Tuning a minibinder against a Ditylenchus destructor DUF4440 protein

The target is the DUF4440 domain-containing protein from Ditylenchus destructor.

Target sequence: MPLSQKEVDCLMHGLEEEFRKAFTDRDAKAIAELYHPQATLVFTGVKCDYGREAILKTYQEFMAAAPAPFQIFPELNAEAANGEYLITRGKYTWKDDEKKHYEQVFKKGADGKYLIYHDEFTP

Starting binder sequence: GMSEEEKEEELKFLRFMLKLIQAALRGETGELESYRDPESREIIRRYLERKERKIIRRIREIEQ

In silico complex, binder last:
Amino acid sequence: MPLSQKEVDCLMHGLEEEFRKAFTDRDAKAIAELYHPQATLVFTGVKCDYGREAILKTYQEFMAAAPAPFQIFPELNAEAANGEYLITRGKYTWKDDEKKHYEQVFKKGADGKYLIYHDEFTP
Amino acid sequence: GMSEEEKEEELKFLRFMLKLIQAALRGETGELESYRDPESREIIRRYLERKERKIIRRIREIEQ
Repeated sequence: MPLSQKEVDCLMHGLEEEFRKAFTDRDAKAIAELYHPQATLVFTGVKCDYGREAILKTYQEFMAAAPAPFQIFPELNAEAANGEYLITRGKYTWKDDEKKHYEQVFKKGADGKYLIYHDEFTP
Repeated sequence: GMSEEEKEEELKFLRFMLKLIQAALRGETGELESYRDPESREIIRRYLERKERKIIRRIREIEQ
């Protein structure tokens, strides 16, 4: 059965909160564990990481650079294949910077947990 | 205003971001070059160049 829009929005809110907690803690390992082992992380035009090991290294470097908190403005939350995938798109900002694009695709694991499978954001 | 600690943290992040963007513009990461459509590549290049200029301007503002 496909997920209702309310169910999708609730799941995405929880996943965002989990990511935000790890980000606020500057916990690169916790962040990397939110990604699927074969996930792709793309910084548009800048770099692309494949797999959890590369993603961990990226977040270790990123957290070492003391990133400011970000704010997101979701524009679309959707599901596909009877909840096997969740998709979110929207805008995000660093502090007073311009709004930039992001898109994330989550994949449901056998344990029912969603992990980030594709993550792309513009700089 | 910003405290000295806040300035130092923002500068650290801006310099990190600038380094990454500049490396991409020089072709060192390969990601910009991975876009096979020349028009798309040029759009992304111009976007990165604008971000580079914006970051440089912000760094100068903070160091002032």

All the structures and effects on binding described here are computer predictions, not laboratory measurements.

Q: The first trial makes E10K and A24V in the binder's first helix. E10 forms a salt bridge with target K95, and A24 rests against target V46. Would this variant be a stronger or a weaker candidate than the starting design, our initial reference?

A: Much weaker, the prediction suggests, with no reliable placement on the target. K10 would face another positive charge, and valine may crowd target V46. Either could be responsible, and neither is kept.

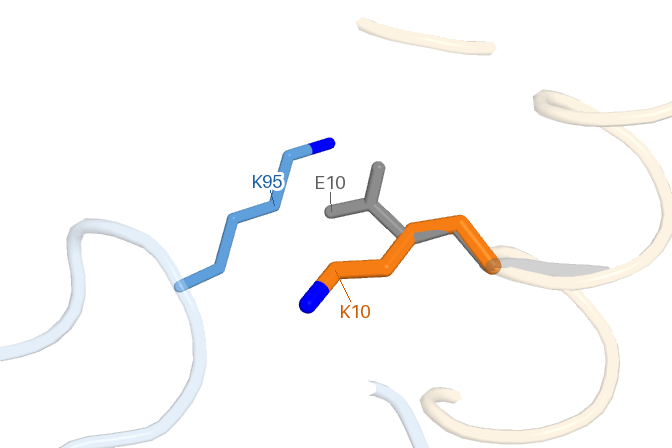
E10K near target K95, overlaid on the reference pose, with the old side chain in gray, the new one in orange and the target in blue. Here and below, any dashes link polar atoms that lie close in one sampled model; only those that persist from model to model count as bonds in the text.

Q: Next come L20W and E31K. Binder L20 grazes target F43 and V46, while E31, in the loop between the helices, lies against target G45, V46 and K47. If built, would this variant beat the reference?

A: Probably not; it is predicted to fall far short, and its position on the target is uncertain. Tryptophan may be too large for the space, or K31 may be repelled by target K47. The reference stands.

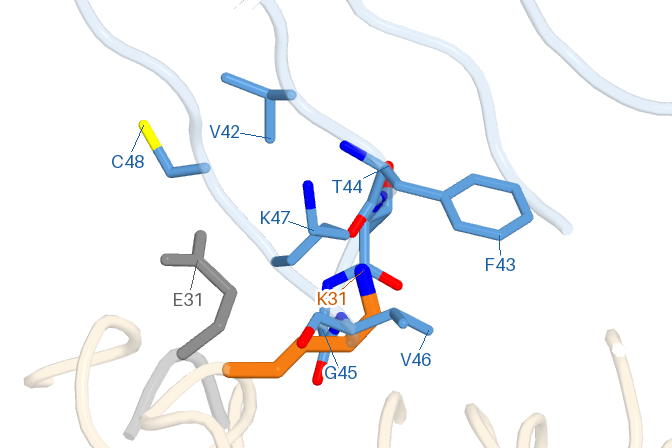
E31K overlaid on the reference pose, beside target residues V42 to C48.

Q: E31A, on its own, trims that same loop glutamate beside target G45, V46 and K47. Would it be a step backward for this binder?

A: No, a predicted step forward. Alanine touches the same target residues, perhaps fitting without the cost of pulling a charged group away from water. In the binder's second helix, K54 gains a salt bridge to target E98, K51 loses one to target D97, and R58 no longer sits near the like charge of target K95. E31A joins the reference.

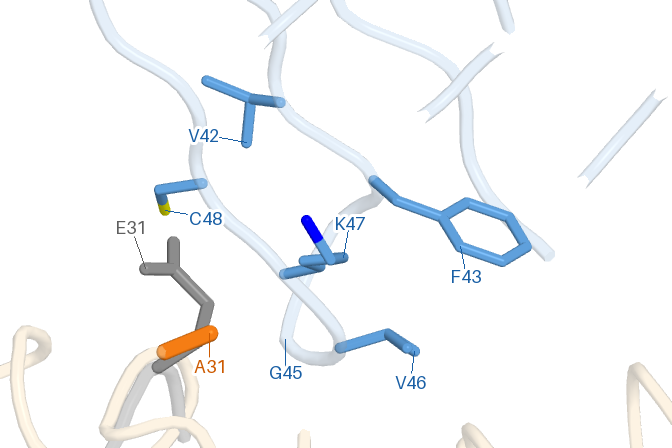
E31A with target V42, F43 and G45 to C48.

Q: In the binder's first helix, I21 lightly brushes target V46 and P123, and A24 sits against target V46. How would I21M with A24Q change the interaction?

A: It is expected to weaken it greatly, and no dependable complex emerges. A24 has now been enlarged in two poor variants, which suggests limited room beside target V46, although I21M could also be at fault. Both mutations are dropped.

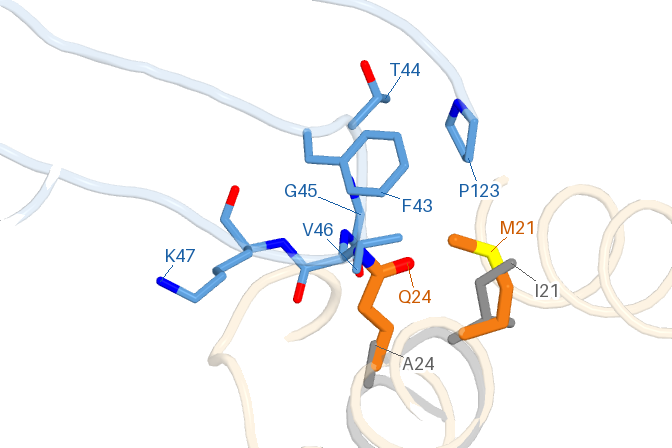
A24Q and I21M overlaid on the reference pose, with target F43 to K47 and P123.

Q: This trial pairs K12F with K51L. Binder K12, in the first helix, hydrogen bonds to the backbone of target A64 and touches A65. Binder K51 forms a salt bridge with target E98, lies near K100, and leans on P123 while hydrogen bonding to its backbone. How does the variant compare with the reference in affinity?

A: Its predicted affinity is far lower, with no clear binding mode. Neither hydrophobic replacement can make the lysines' side-chain hydrogen bonds or salt bridge, a plausible cause, but their effects cannot be separated. The reference is unchanged.

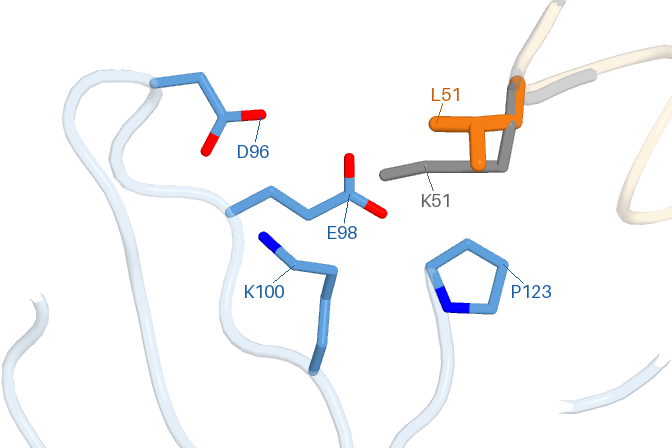
K51L overlaid on the reference pose, among target D96, E98, K100 and P123.

Q: Binder loop residue L32 shares a backbone hydrogen bond with target G45, and binder K54 pairs with target E98. Would L32F with K54E make a stronger or a weaker candidate?

A: A far weaker one, as modelled. F32 keeps the backbone bond, but E54 now places a negative charge near target E98. Turning attraction into repulsion is the likelier explanation, though the bulkier ring may contribute. Neither is carried forward.

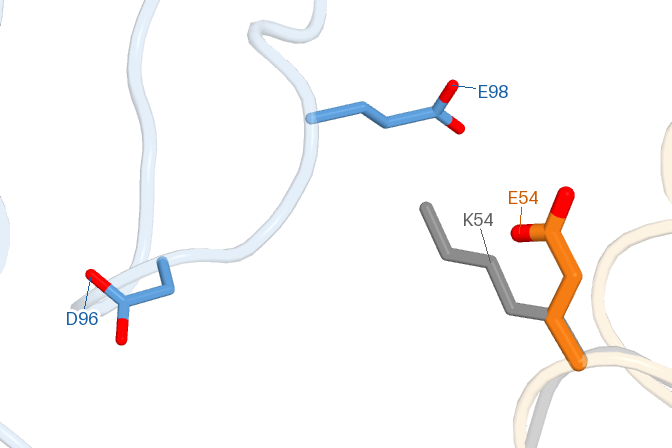
K54E with target D96 and E98.

Q: S3D alters a loop residue near the binder's amino terminus that has no lasting contact with the target. Assuming it were built, would it beat the reference?

A: Probably not; they are predicted to be about even. Aspartate makes no steady contact either, which presumably explains the indifference. The reference keeps S3.

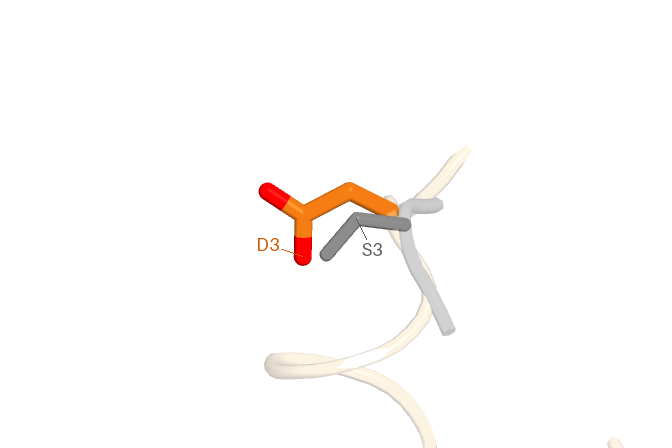
S3D, with no target residue close enough to draw.

Q: Binder F16, in the first helix, lies on E61, F62 and A65 of a target helix. Binder I43, in the second helix, has no regular target partner. Would F16Y with I43R be a step backward?

A: No, computed binding improves. Y16 covers the same residues, and R43 still has no steady contact, so the contacts do not explain the gain. Tyrosine's hydroxyl may suit the polar edge near target E61, or arginine may suit an exposed binder surface better than isoleucine. Neither can take sole credit, and both join E31A in the reference.

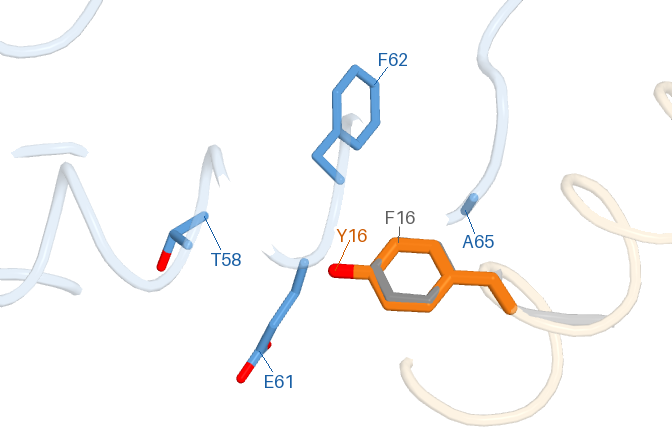
F16Y with target T58, E61, F62 and A65.

Q: Binder K12 bonds to the backbone of target A64 and touches A65, while binder A31 nestles against target G45, V46 and K47. How would K12Y with A31L change the interaction?

A: It would weaken it sharply, according to the prediction, which leaves the binder's placement unresolved. Leucine may overfill a spot that suits alanine, and tyrosine may not reproduce the lysine's hydrogen bond. Both are set aside.

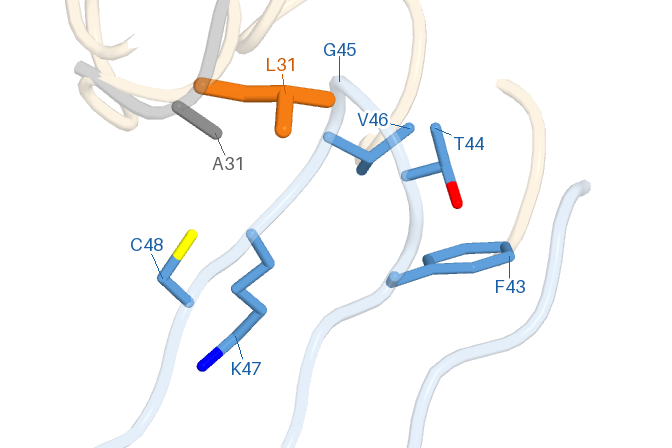
A31L overlaid on the reference pose, beside target F43 to C48.

Q: A24V returns, now with Y47R. Binder A24 touches target V46, and Y47, in the second helix, rests on target P123 and hydrogen bonds to its backbone. How does this variant's affinity compare with the reference's?

A: It is predicted to fall far short. V24 still touches target V46, and R47 keeps the backbone bond, pairs with target E98 and lies against T122 instead of P123. Binder Y35 also gains packing and a hydrogen bond at target G45. However, binder M17 loses target F43, binder T29 loses its bond to the backbone of target V46, and binder A31 loses target G45.

Valine may wedge this region apart, though losing the tyrosine ring could matter too. New contacts do not guarantee a better design, and the reference stays.

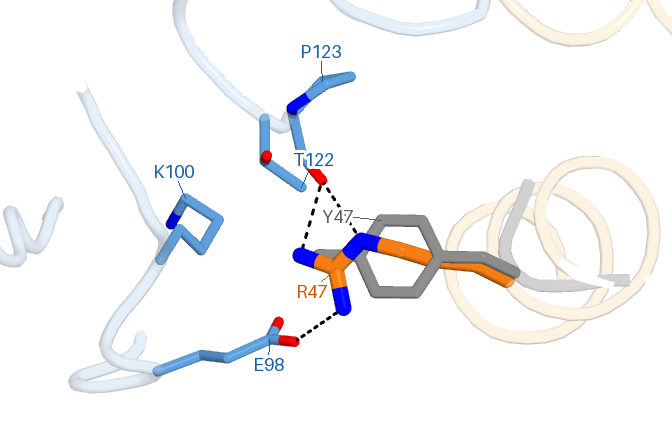
Y47R with target E98, K100, T122 and P123.

Q: E63L changes the end of the binder's second helix, where the glutamate makes no consistent target contact. Would it be a stronger or a weaker candidate?

A: Neither; it seems equivalent in the prediction. Leucine finds no partner either, probably because the position lies outside the interface. It is not adopted.

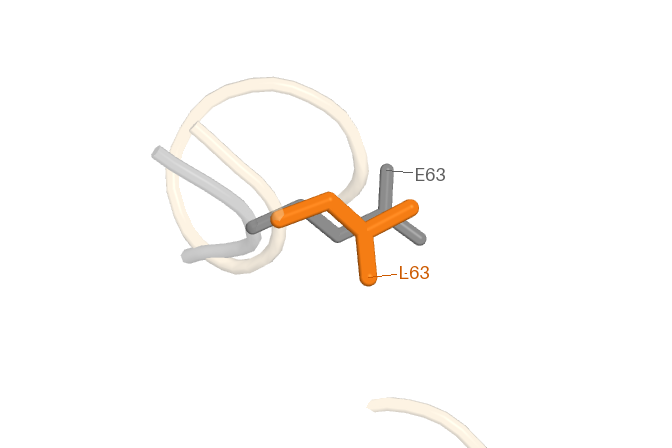
E63L, with no target residue near enough to show.

Q: Y16N replaces the binder ring that covers target E61, F62 and A65. If built, would it beat the reference?

A: Probably not; modelled binding is far worse, and no trustworthy arrangement is found. Here the loss traces to a single mutation. Small, polar asparagine presumably cannot cover the patch as phenylalanine and tyrosine do. Y16 stays.

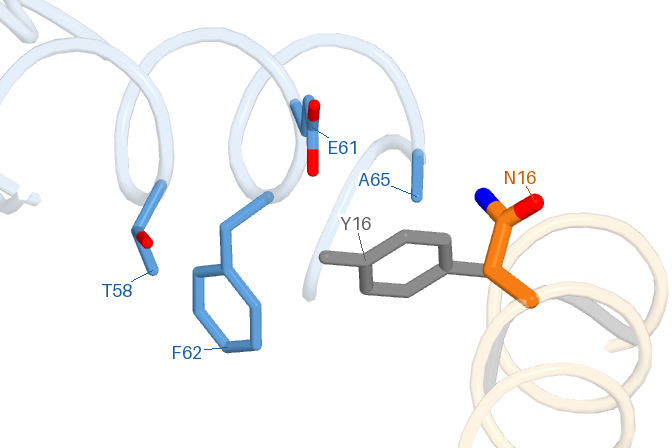
Y16N overlaid on the reference pose, with target T58, E61, F62 and A65.

Q: Y35, in the binder's loop, only skims target T44, G45 and E120. Would Y35L be a step backward?

A: Yes, predicted binding worsens. L35 has no steady hold on the target, although binder L32 now packs against target G45 and binder Y47 against target T122. Tyrosine's light contacts may be worth more than they appear, or its ring may help shape the loop. The reference retains it.

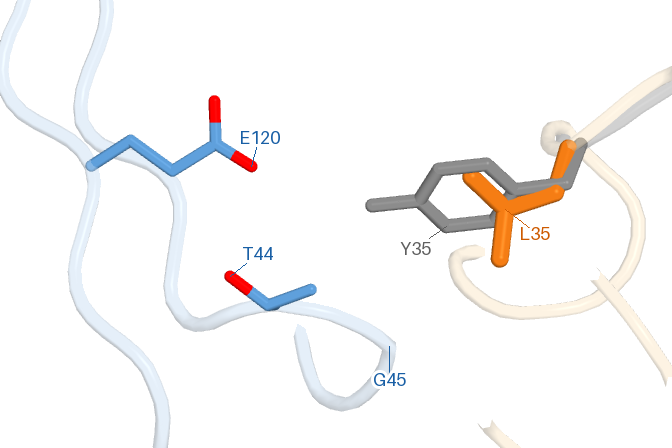
Y35L with target T44, G45 and E120.

Q: Binder K12 hydrogen bonds to the backbone of target A64 and touches A65, and binder L20 just reaches target F43 and V46. How would K12R with L20F change the interaction?

A: It is expected to weaken it. R12 still touches target A65 but loses the hydrogen bond, while F20 lies against target K47. Positive charge alone may be insufficient at position 12, or a ring may fit poorly at position 20, as suspected with tryptophan. Neither mutation is kept.

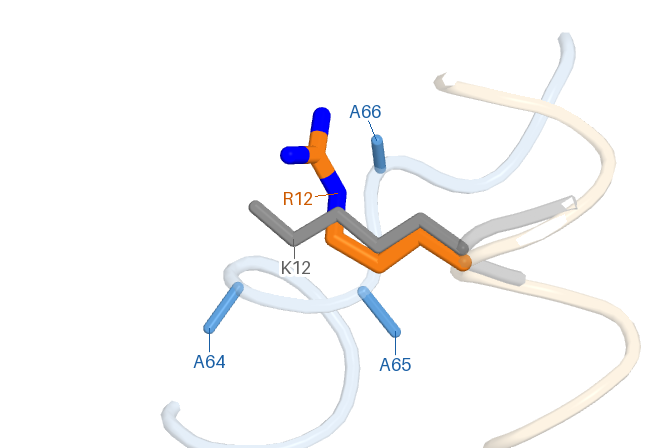
K12R with target A64, A65 and A66.

Q: In the current reference, binder K51 forms salt bridges with target D97 and E98, sits near K100 and touches P123. How does K51E compare with the reference in affinity?

A: It matches it closely in the prediction. E51 still touches target P123 and now pairs with K100, while facing the like charge of E98. Because the target offers both charges here, gains and losses may roughly cancel. K51 remains.

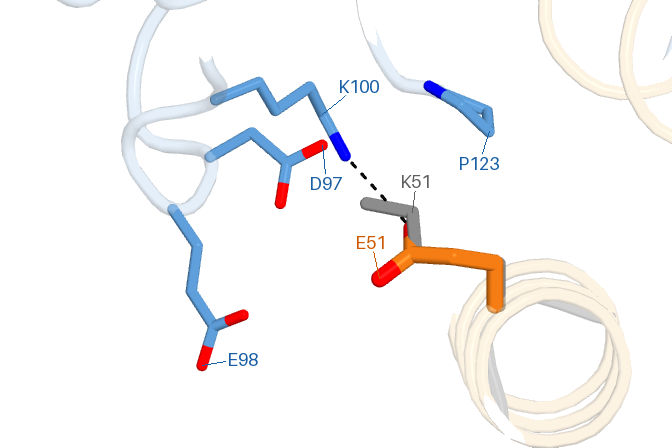
K51E among target D97, E98, K100 and P123.

Q: Binder Y16 covers target E61, F62 and A65, and binder K51 pairs with target D97 and E98 beside K100 and P123. Would Y16R with K51H be a stronger or a weaker candidate?

A: Much weaker, as computed, with no well-defined complex. Since position 51 tolerates a charge reversal and position 16 suffers on losing its ring, Y16R is the likelier cause, although histidine is not tested alone. Both are discarded.

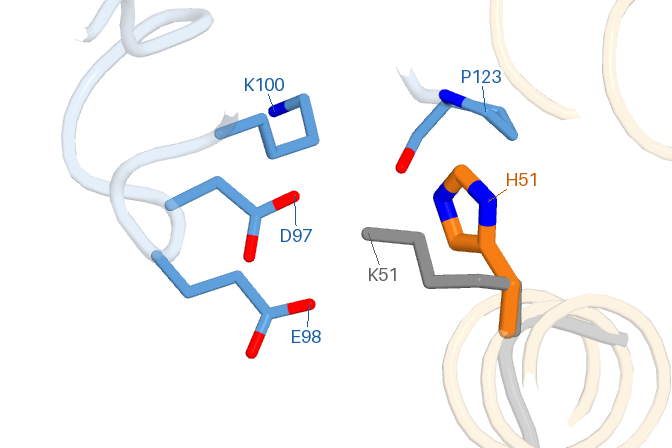
K51H overlaid on the reference pose, with target D97, E98, K100 and P123.

The best design overall carries E31A, F16Y and I43R. It is predicted to bind far better than the starting design, and its interface is modelled with confidence.

Final binder sequence: GMSEEEKEEELKFLRYMLKLIQAALRGETGALESYRDPESRERIRRYLERKERKIIRRIREIEQ

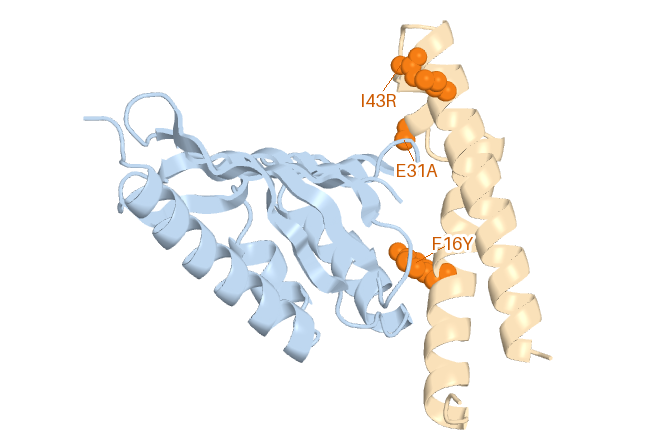
The final complex, with the target pale blue, the binder pale orange and the side chains changed by F16Y, E31A and I43R as orange spheres.

The predictions favor a binder that presents aromatic rings to the region around target F62. Tyrosine or phenylalanine at binder position 16 covers target E61, F62 and A65, where asparagine and probably arginine fare badly. Nearby, binder F13 contacts target F62, A65, P67 and W94, and binder M17 meets target F43, though neither is varied. The favored design also keeps binder K12 bonded to the backbone of target A64, and binder E10 paired with target K95.

Around target G45, V46 and K47, the predictions favor small side chains, with alanine at binder positions 24 and 31, alongside the binder's T29 hydrogen bond, L48 packing and Y35 ring. Extra bulk at binder positions 20, 24 and 31 looks best avoided, as does replacing K12, though these warnings all come from paired mutations.

On the binder's second helix, the predictions lean toward tyrosine at 47 against target P123 and a positive charge at 54 facing target D97 and E98, again on the evidence of paired mutations. Binder position 51 accepts either lysine or glutamate, and the changes tried near the ends of the chain bring no predicted benefit.